The target is the terminal repeat-encoded protein, possibly one domain of it: MIYKISKHNYYSRFEYSSYLPDEGFAYIDYVDVILIGVDNPRKRKVITLKADEFNPSDFKVGHKYNIIKILWFEKWEWLQP

The starting design is a 70-residue minibinder: GSPFFIFELSRRQARELIRKAEREFPDEPVARAAIRELRRKLRRVGSPPRIIRRGAAGERLAEIITRLEQ

Modelled complex:
């Protein structure tokens, strides 16, 4: 299925984290990466990443991907212009 | 751009992958790295554990996961 990255939505949530040494409540930063089907704009895909997992080079707005779903994982193939 | 892989796992699937990979690939660096990341993520409440890998490491992890499903 071919998708285009439509936008990034940045937000923070106040969450409890048990990951030492930072146990306690903290603001955790997130990015929603929103994709729209190239041939069907009604098809949406949303990937939510923590900011420290987010690599902008992998998710540039306007870039197109052929996303191949294999039972447990997805292979994202960039379709460069 | 080079391909990358997104492994979207439920918390149960992540625990099962850790168990199987530790048993069947104990000395495999790619599996050890994935297990370490999954354990860290399983400590957190919220979204399912996810792993993103690029290039050869992503291809190797995909191969390992496929073999473990057998």

The binder's first strand pairs with a target strand through backbone hydrogen bonds to Glu74 and Trp76. Binder side chains rest against target Trp72, Phe73 and Lys75, and against a nonpolar patch that includes Leu49, Phe59 and Trp76. Binder Lys41 and Arg54 form salt bridges with target Glu53 and Asp58, respectively.

Every structure here, and every gain or loss, is a computational estimate rather than a measurement. Each variant is made from, and compared with, the baseline, meaning the best design so far. All replacements are in the binder.

## Variant 1: E8D and R50K

What happens with E8D in the first strand and R50K in the second? The variant is predicted to bind better and becomes the baseline.

Lys50 keeps the arginine's hydrogen bond to the backbone of target Thr48 and its contact with Leu49, and also reaches Ile47. Position 8 only grazes target Trp72 with either acid. The added packing at 50 may explain the gain, though neither replacement is tested alone and other contacts shift too: binder Ile6, for example, now meets target Phe59.

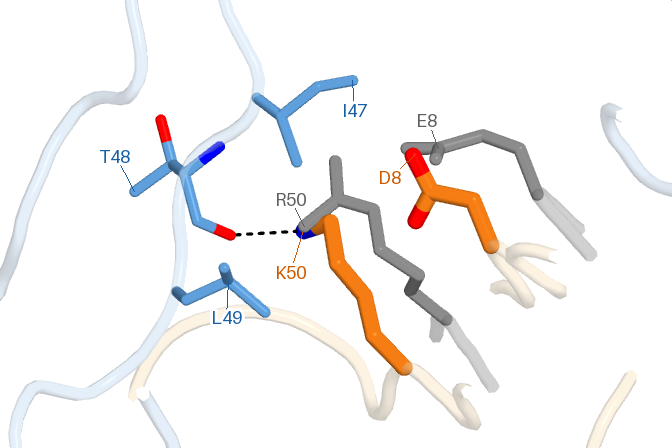
R50K and E8D, with old side chains in gray, new ones in orange, and target Ile47, Thr48 and Leu49 in blue. Each close-up shows one of several predicted models, with close polar atoms joined by dashes; the discussion ignores those that don't recur across predictions.

## Variant 2: F4L and E69Y

How does the design fare with F4L in the first strand and E69Y in the third helix? Predicted binding is better, and both replacements are carried forward.

Leu4 keeps the backbone bond to target Trp76 and the contact with Phe59, while giving up packing against Tyr65 and Trp76 and picking up Asp58. Tyr69 lies against target Trp72, as the glutamate does, and binder Ile52 gains target Leu49. A ring seems dispensable at position 4, but the credit cannot be divided.

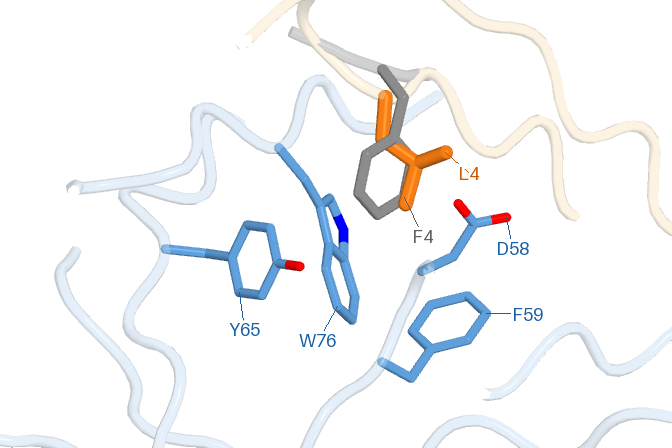
F4L beside target Asp58, Phe59, Tyr65 and Trp76.

## Variant 3: F5H and R54E

What follows from F5H in the first strand and R54E in the second? This pair is predicted to bind far worse, so the baseline stands.

His5 still touches target Phe73 and Lys75, but with a smaller, more polar ring. Glu54 puts a negative charge beside target Asp58, where arginine makes a salt bridge. Turning attraction into repulsion is a likely cost, and the histidine may add to it.

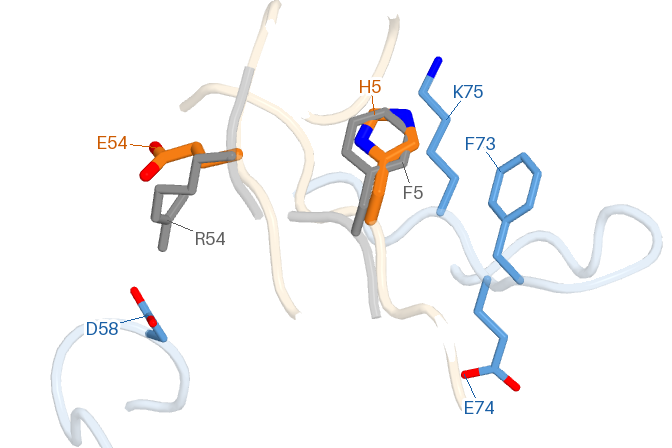
F5H and R54E with target Asp58, Phe73, Glu74 and Lys75.

## Variant 4: I6V and G46A

What do I6V in the first strand and G46A in the loop after the second helix do? They make predicted binding worse and are dropped.

Val6 retains the backbone bond to target Glu74 and the contact with Trp76 but, being one carbon smaller, misses Ile47 and Phe59. Gly46 brushes target Glu15, Tyr30 and Lys50, whereas alanine brushes only Glu15. Poorer filling of the nonpolar patch is a plausible cause.

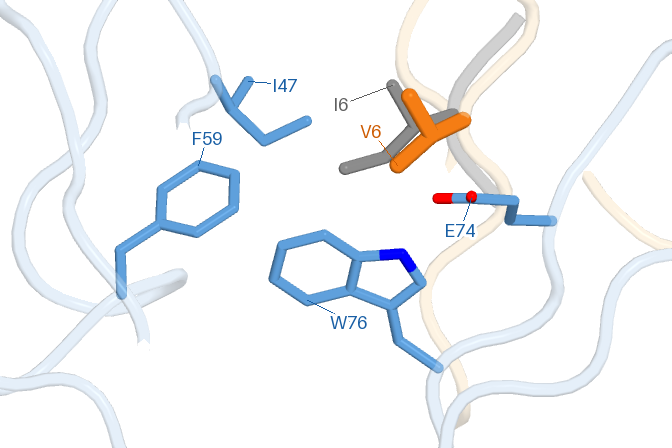
I6V among target Ile47, Phe59, Glu74 and Trp76.

## Variant 5: F5L and R11F

What if F5L is paired with R11F in the first helix? The result is predicted to bind worse than the baseline, which is kept.

Leu5 holds on to target Phe73 but loses Lys75, whose long carbon chain can lie along an aromatic ring. Position 11 has no lasting contact with the target before or after. That points to the missing ring, although an indirect effect of R11F remains possible.

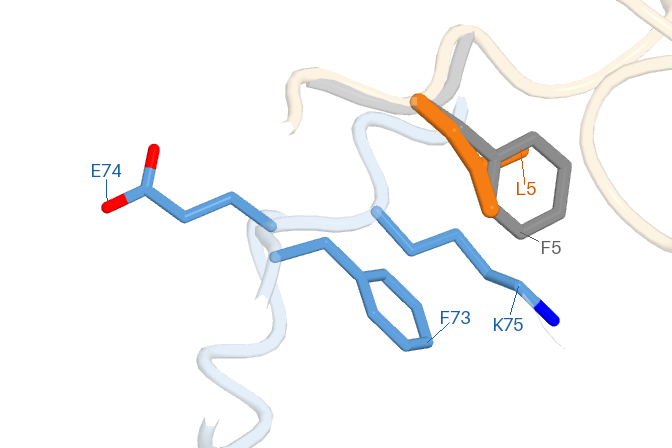
F5L next to target Phe73, Glu74 and Lys75.

## Variant 6: F5S and R11V

How do the same positions respond to F5S and R11V? Binding is predicted to be far worse, and neither is retained.

This variant cannot be placed reliably on the target, so its contacts are unknown. Small, polar serine would presumably offer little of the surface that Phe5 presents to target Phe73 and Lys75.

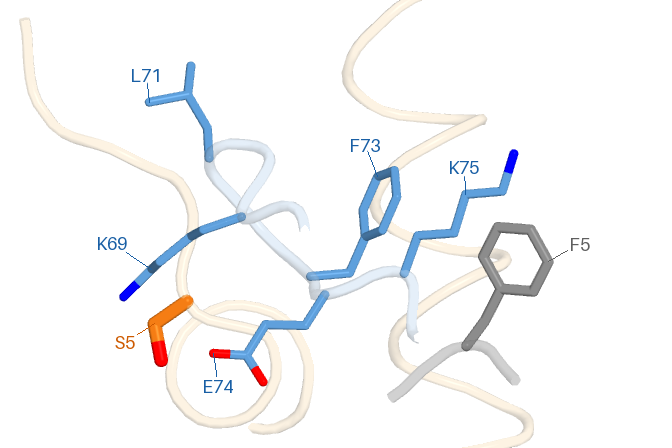
F5S, overlaid on the baseline's pose, with target Lys69, Leu71, Phe73, Glu74 and Lys75.

## Variant 7: F5V and R54E

Where does F5V together with R54E leave the design? It is predicted to bind far worse, and the baseline is unchanged.

Like leucine, Val5 touches target Phe73 without reaching Lys75, and Glu54 again faces the like charge of target Asp58. Both variants carrying R54E fall sharply, but both also remove Phe5, so the two effects remain entangled.

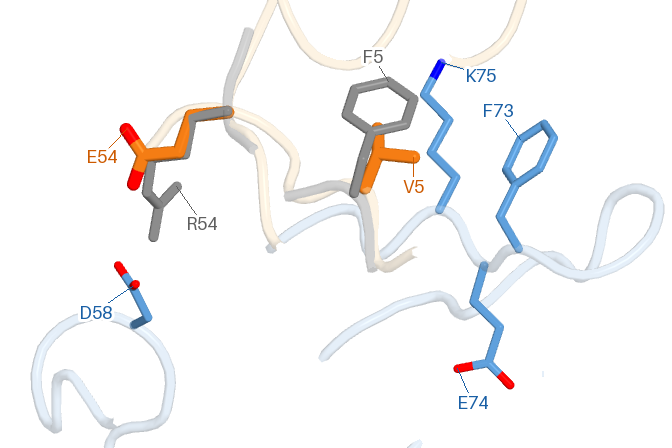
F5V and R54E with target Asp58, Phe73, Glu74 and Lys75.

## Variant 8: I6E and F7L

What comes of the neighboring first-strand replacements I6E and F7L? The prediction is far worse binding, so both are discarded.

No dependable model of the complex emerges. In the baseline, Ile6 sits against target Ile47, Phe59 and Trp76, and Phe7 against Phe73. Glutamate at 6 would probably pay heavily for shedding water in such nonpolar surroundings, while leucine at 7 removes an aromatic partner for target Phe73.

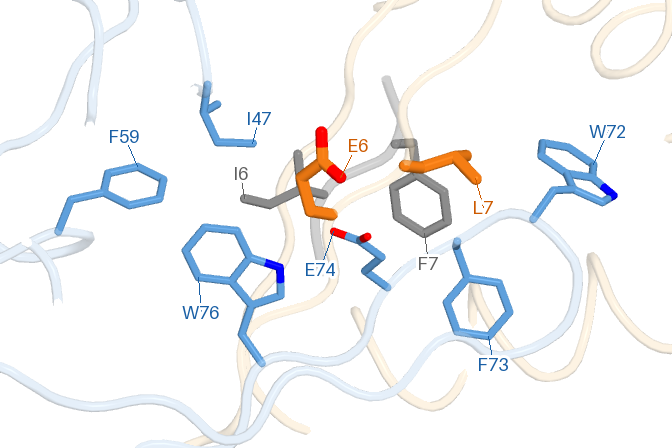
I6E and F7L with target Ile47, Phe59, Trp72, Phe73, Glu74 and Trp76.

## Variant 9: T66V and Y69E

What is the effect of T66V and Y69E, both in the third helix? Together they are predicted to bind better, giving a new baseline.

Thr66 only skims target Trp72 and Phe73. Valine, similar in shape but with a methyl in place of the hydroxyl, settles against Leu71. Position 69, a glutamate once more, shifts from target Trp72 to Leu71, and binder Phe7 gains Trp72. Better nonpolar coverage of this target loop may be the reason. Since opposite replacements at 69 each accompany a gain, its own preference is unclear.

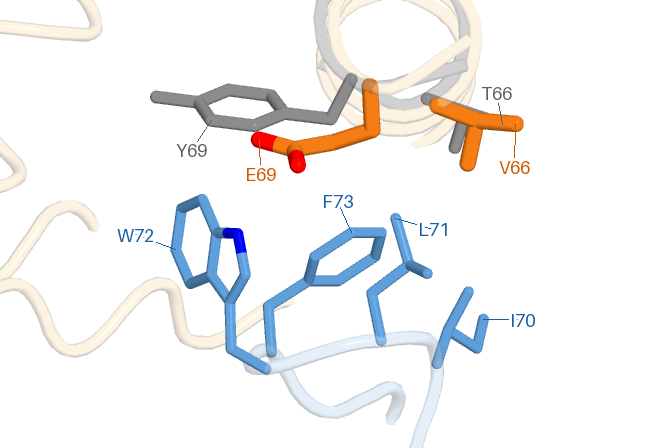
T66V and Y69E near target Ile70, Leu71, Trp72 and Phe73.

## Variant 10: K41L and G46P

How do K41L in the second helix and G46P in the following loop compare with the baseline? They are predicted to bind far worse and go no further.

Leu41 cannot make the lysine's salt bridge and hardly reaches target Glu53. Pro46 meets target Tyr19 and binder Ser47 gains a hydrogen bond to target Lys50, but binder Val45 loses Ser17 and Gly24. The missing charge pair and a loop reshaped by rigid proline could both contribute.

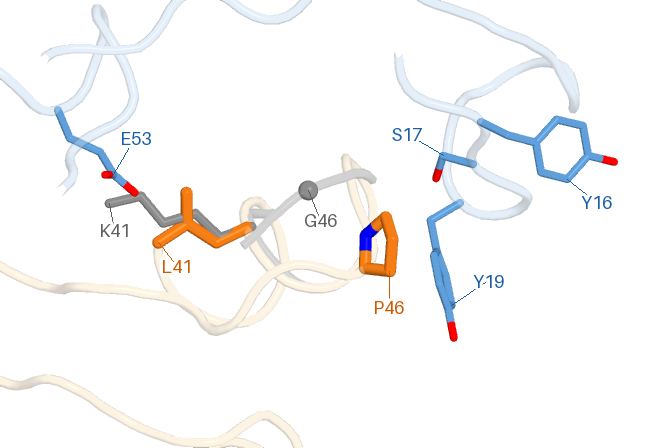
G46P and K41L, with the old binder laid onto the new pose, near target Tyr16, Ser17, Tyr19 and Glu53.

## Variant 11: I6V and K50R

What happens when I6V is combined with K50R? Worse binding is predicted, and the baseline stays.

Val6 again loses target Phe59 while keeping Trp76 and the backbone bond to Glu74. Binder Arg50 maintains the bond to target Thr48 and touches Ile47, but no longer Leu49. Each replacement thins the nonpolar packing, so either may be responsible.

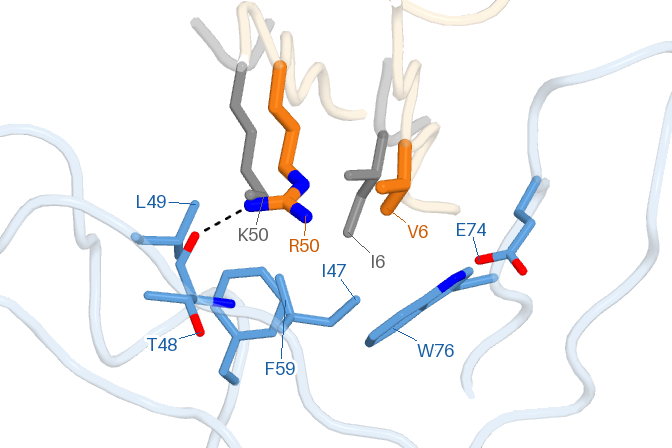
I6V and K50R with target Ile47, Thr48, Leu49, Phe59, Glu74 and Trp76.

## Variant 12: F7W and K50V

What about F7W and K50V, one in each strand? The variant is predicted to bind far worse and is set aside.

Trp7 touches target Trp72 and Phe73, just as phenylalanine does. The short Val50 keeps target Leu49 but loses Ile47 and the hydrogen bond to Thr48. Binder Leu4 also leaves target Asp58 and Phe59, and binder Lys41 loses its salt bridge. Although some new contacts form, this suggests a wider, unfavorable shift in the fit.

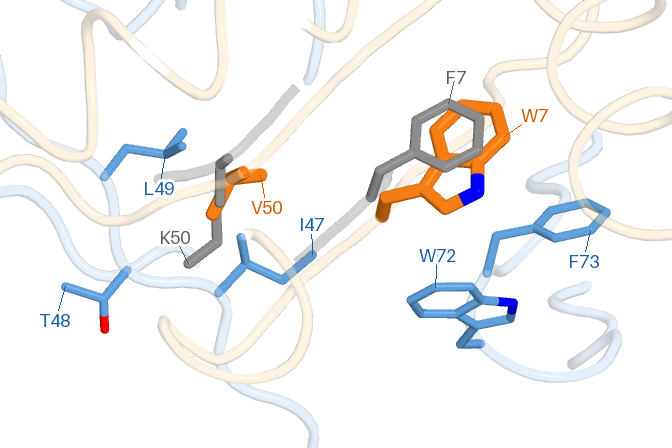
K50V and F7W with target Ile47, Thr48, Leu49, Trp72 and Phe73.

## Variant 13: V45L and A62V

How does the binder respond to V45L in the loop after the second helix and A62V in the third helix? Its predicted binding is far worse, so neither replacement is kept.

The variant's placement is too uncertain to read contacts from. In the baseline, Val45 nestles among target Glu15, Ser17, Leu20, Gly24, Ala26 and Ile28, with a backbone hydrogen bond to target Lys50, while Ala62 lies against Phe73. Either spot may lack room for a larger side chain.

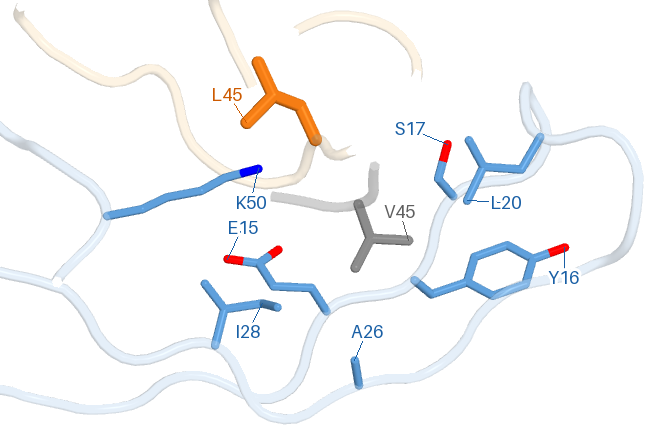
V45L, overlaid on the baseline's pose, with target Glu15, Tyr16, Ser17, Leu20, Ala26, Ile28 and Lys50.

## Variant 14: L4R and V45L

And if V45L comes with L4R in the first strand? This too is predicted to bind far worse, leaving the baseline in place.

Again there is no trustworthy bound structure. Arginine at 4 might reach target Asp58, but it would bring charge to where leucine covers Phe59 and Trp76. A second large drop with V45L supports the idea of a tight pocket without isolating it.

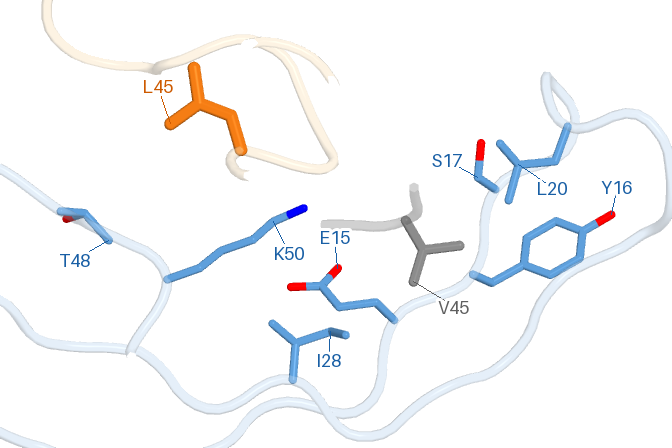
V45L, overlaid on the baseline's pose, with target Glu15, Tyr16, Ser17, Leu20, Ile28, Thr48 and Lys50.

## Variant 15: I6V and G46A

What do I6V and G46A do now that the baseline carries Val66 and Glu69? Once more the pair is predicted to bind worse and is dropped.

Val6 loses target Phe59, Ala46 makes no stable contact, and binder Val45 slips away from target Glu15 and Ser17. The loss of Phe59 is common to every I6V variant, which suggests that isoleucine's extra reach matters.

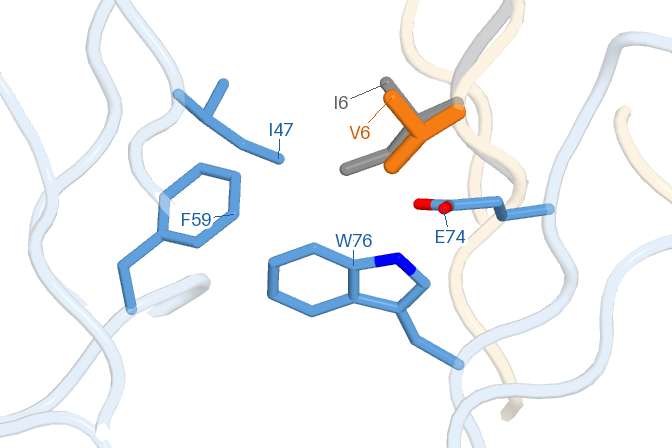
I6V beside target Ile47, Phe59, Glu74 and Trp76.

## Variant 16: L9Q and E59I

What results from L9Q, in the loop after the first strand, and E59I in the third helix? The variant is predicted to bind worse, and the baseline holds.

Gln9 still touches target Trp72, but is a more polar partner for that ring than leucine. Ile59 gives up the glutamate's salt bridge to target Lys75 and finds no steady contact in return. Both changes plausibly carry a cost.

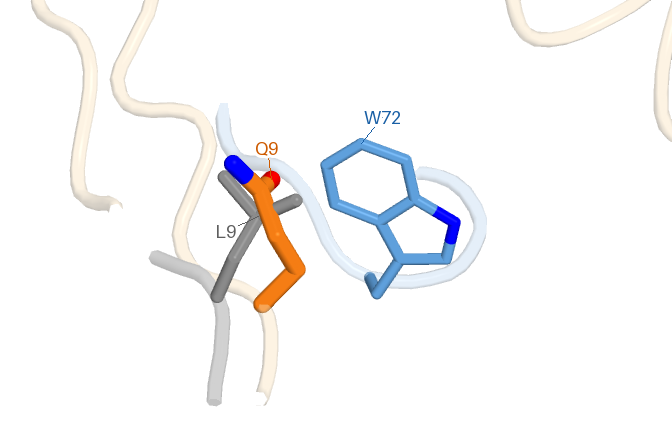
L9Q next to target Trp72.

## The best design and what the target favors

Variant 9 is the best overall and is predicted to bind far better than the start. It carries F4L, E8D, R50K and T66V, with position 69 back at glutamate: GSPLFIFDLSRRQARELIRKAEREFPDEPVARAAIRELRRKLRRVGSPPKIIRRGAAGERLAEIIVRLEQ

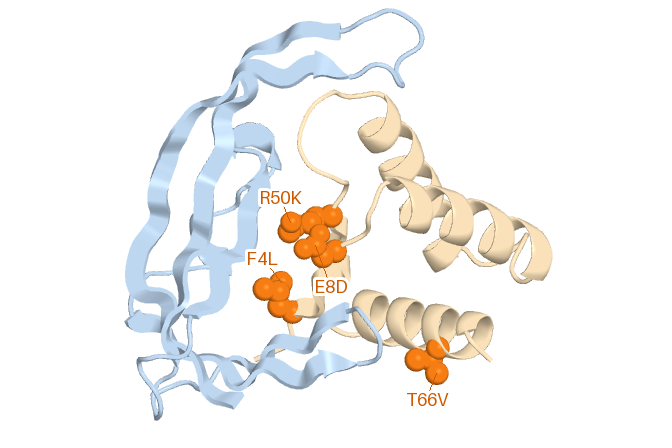
The final complex, with the target in pale blue, the binder in pale orange and side chains that differ from the start as orange spheres.

Because the replacements come in pairs, preferences at single positions are inferences. The predictions favor a binder strand that pairs with target Glu74 and Trp76 and carries nonpolar side chains: leucine at 4 and isoleucine at 6 for target Phe59 and Trp76, and phenylalanines at 5 and 7 for Lys75, Trp72 and Phe73. Nonpolar binder residues at 9, 62, 65 and 66 extend the coverage over target Leu71 to Phe73.

They also favor a compact valine at binder position 45, in the pocket lined by target Leu20, Ala26 and Ile28, with glycine next to it at 46. At binder position 50, lysine combines packing against target Ile47 and Leu49 with a hydrogen bond to the Thr48 backbone. Complementary charges complete the interface, with binder Lys41, Arg54 and Glu59 facing target Glu53, Asp58 and Lys75, respectively.

The predictions argue against removing or reversing those charges, putting polar or charged side chains at binder positions 4 to 6, shrinking 5, 6 or 50, and adding bulk at 7, 45, 46 or 62.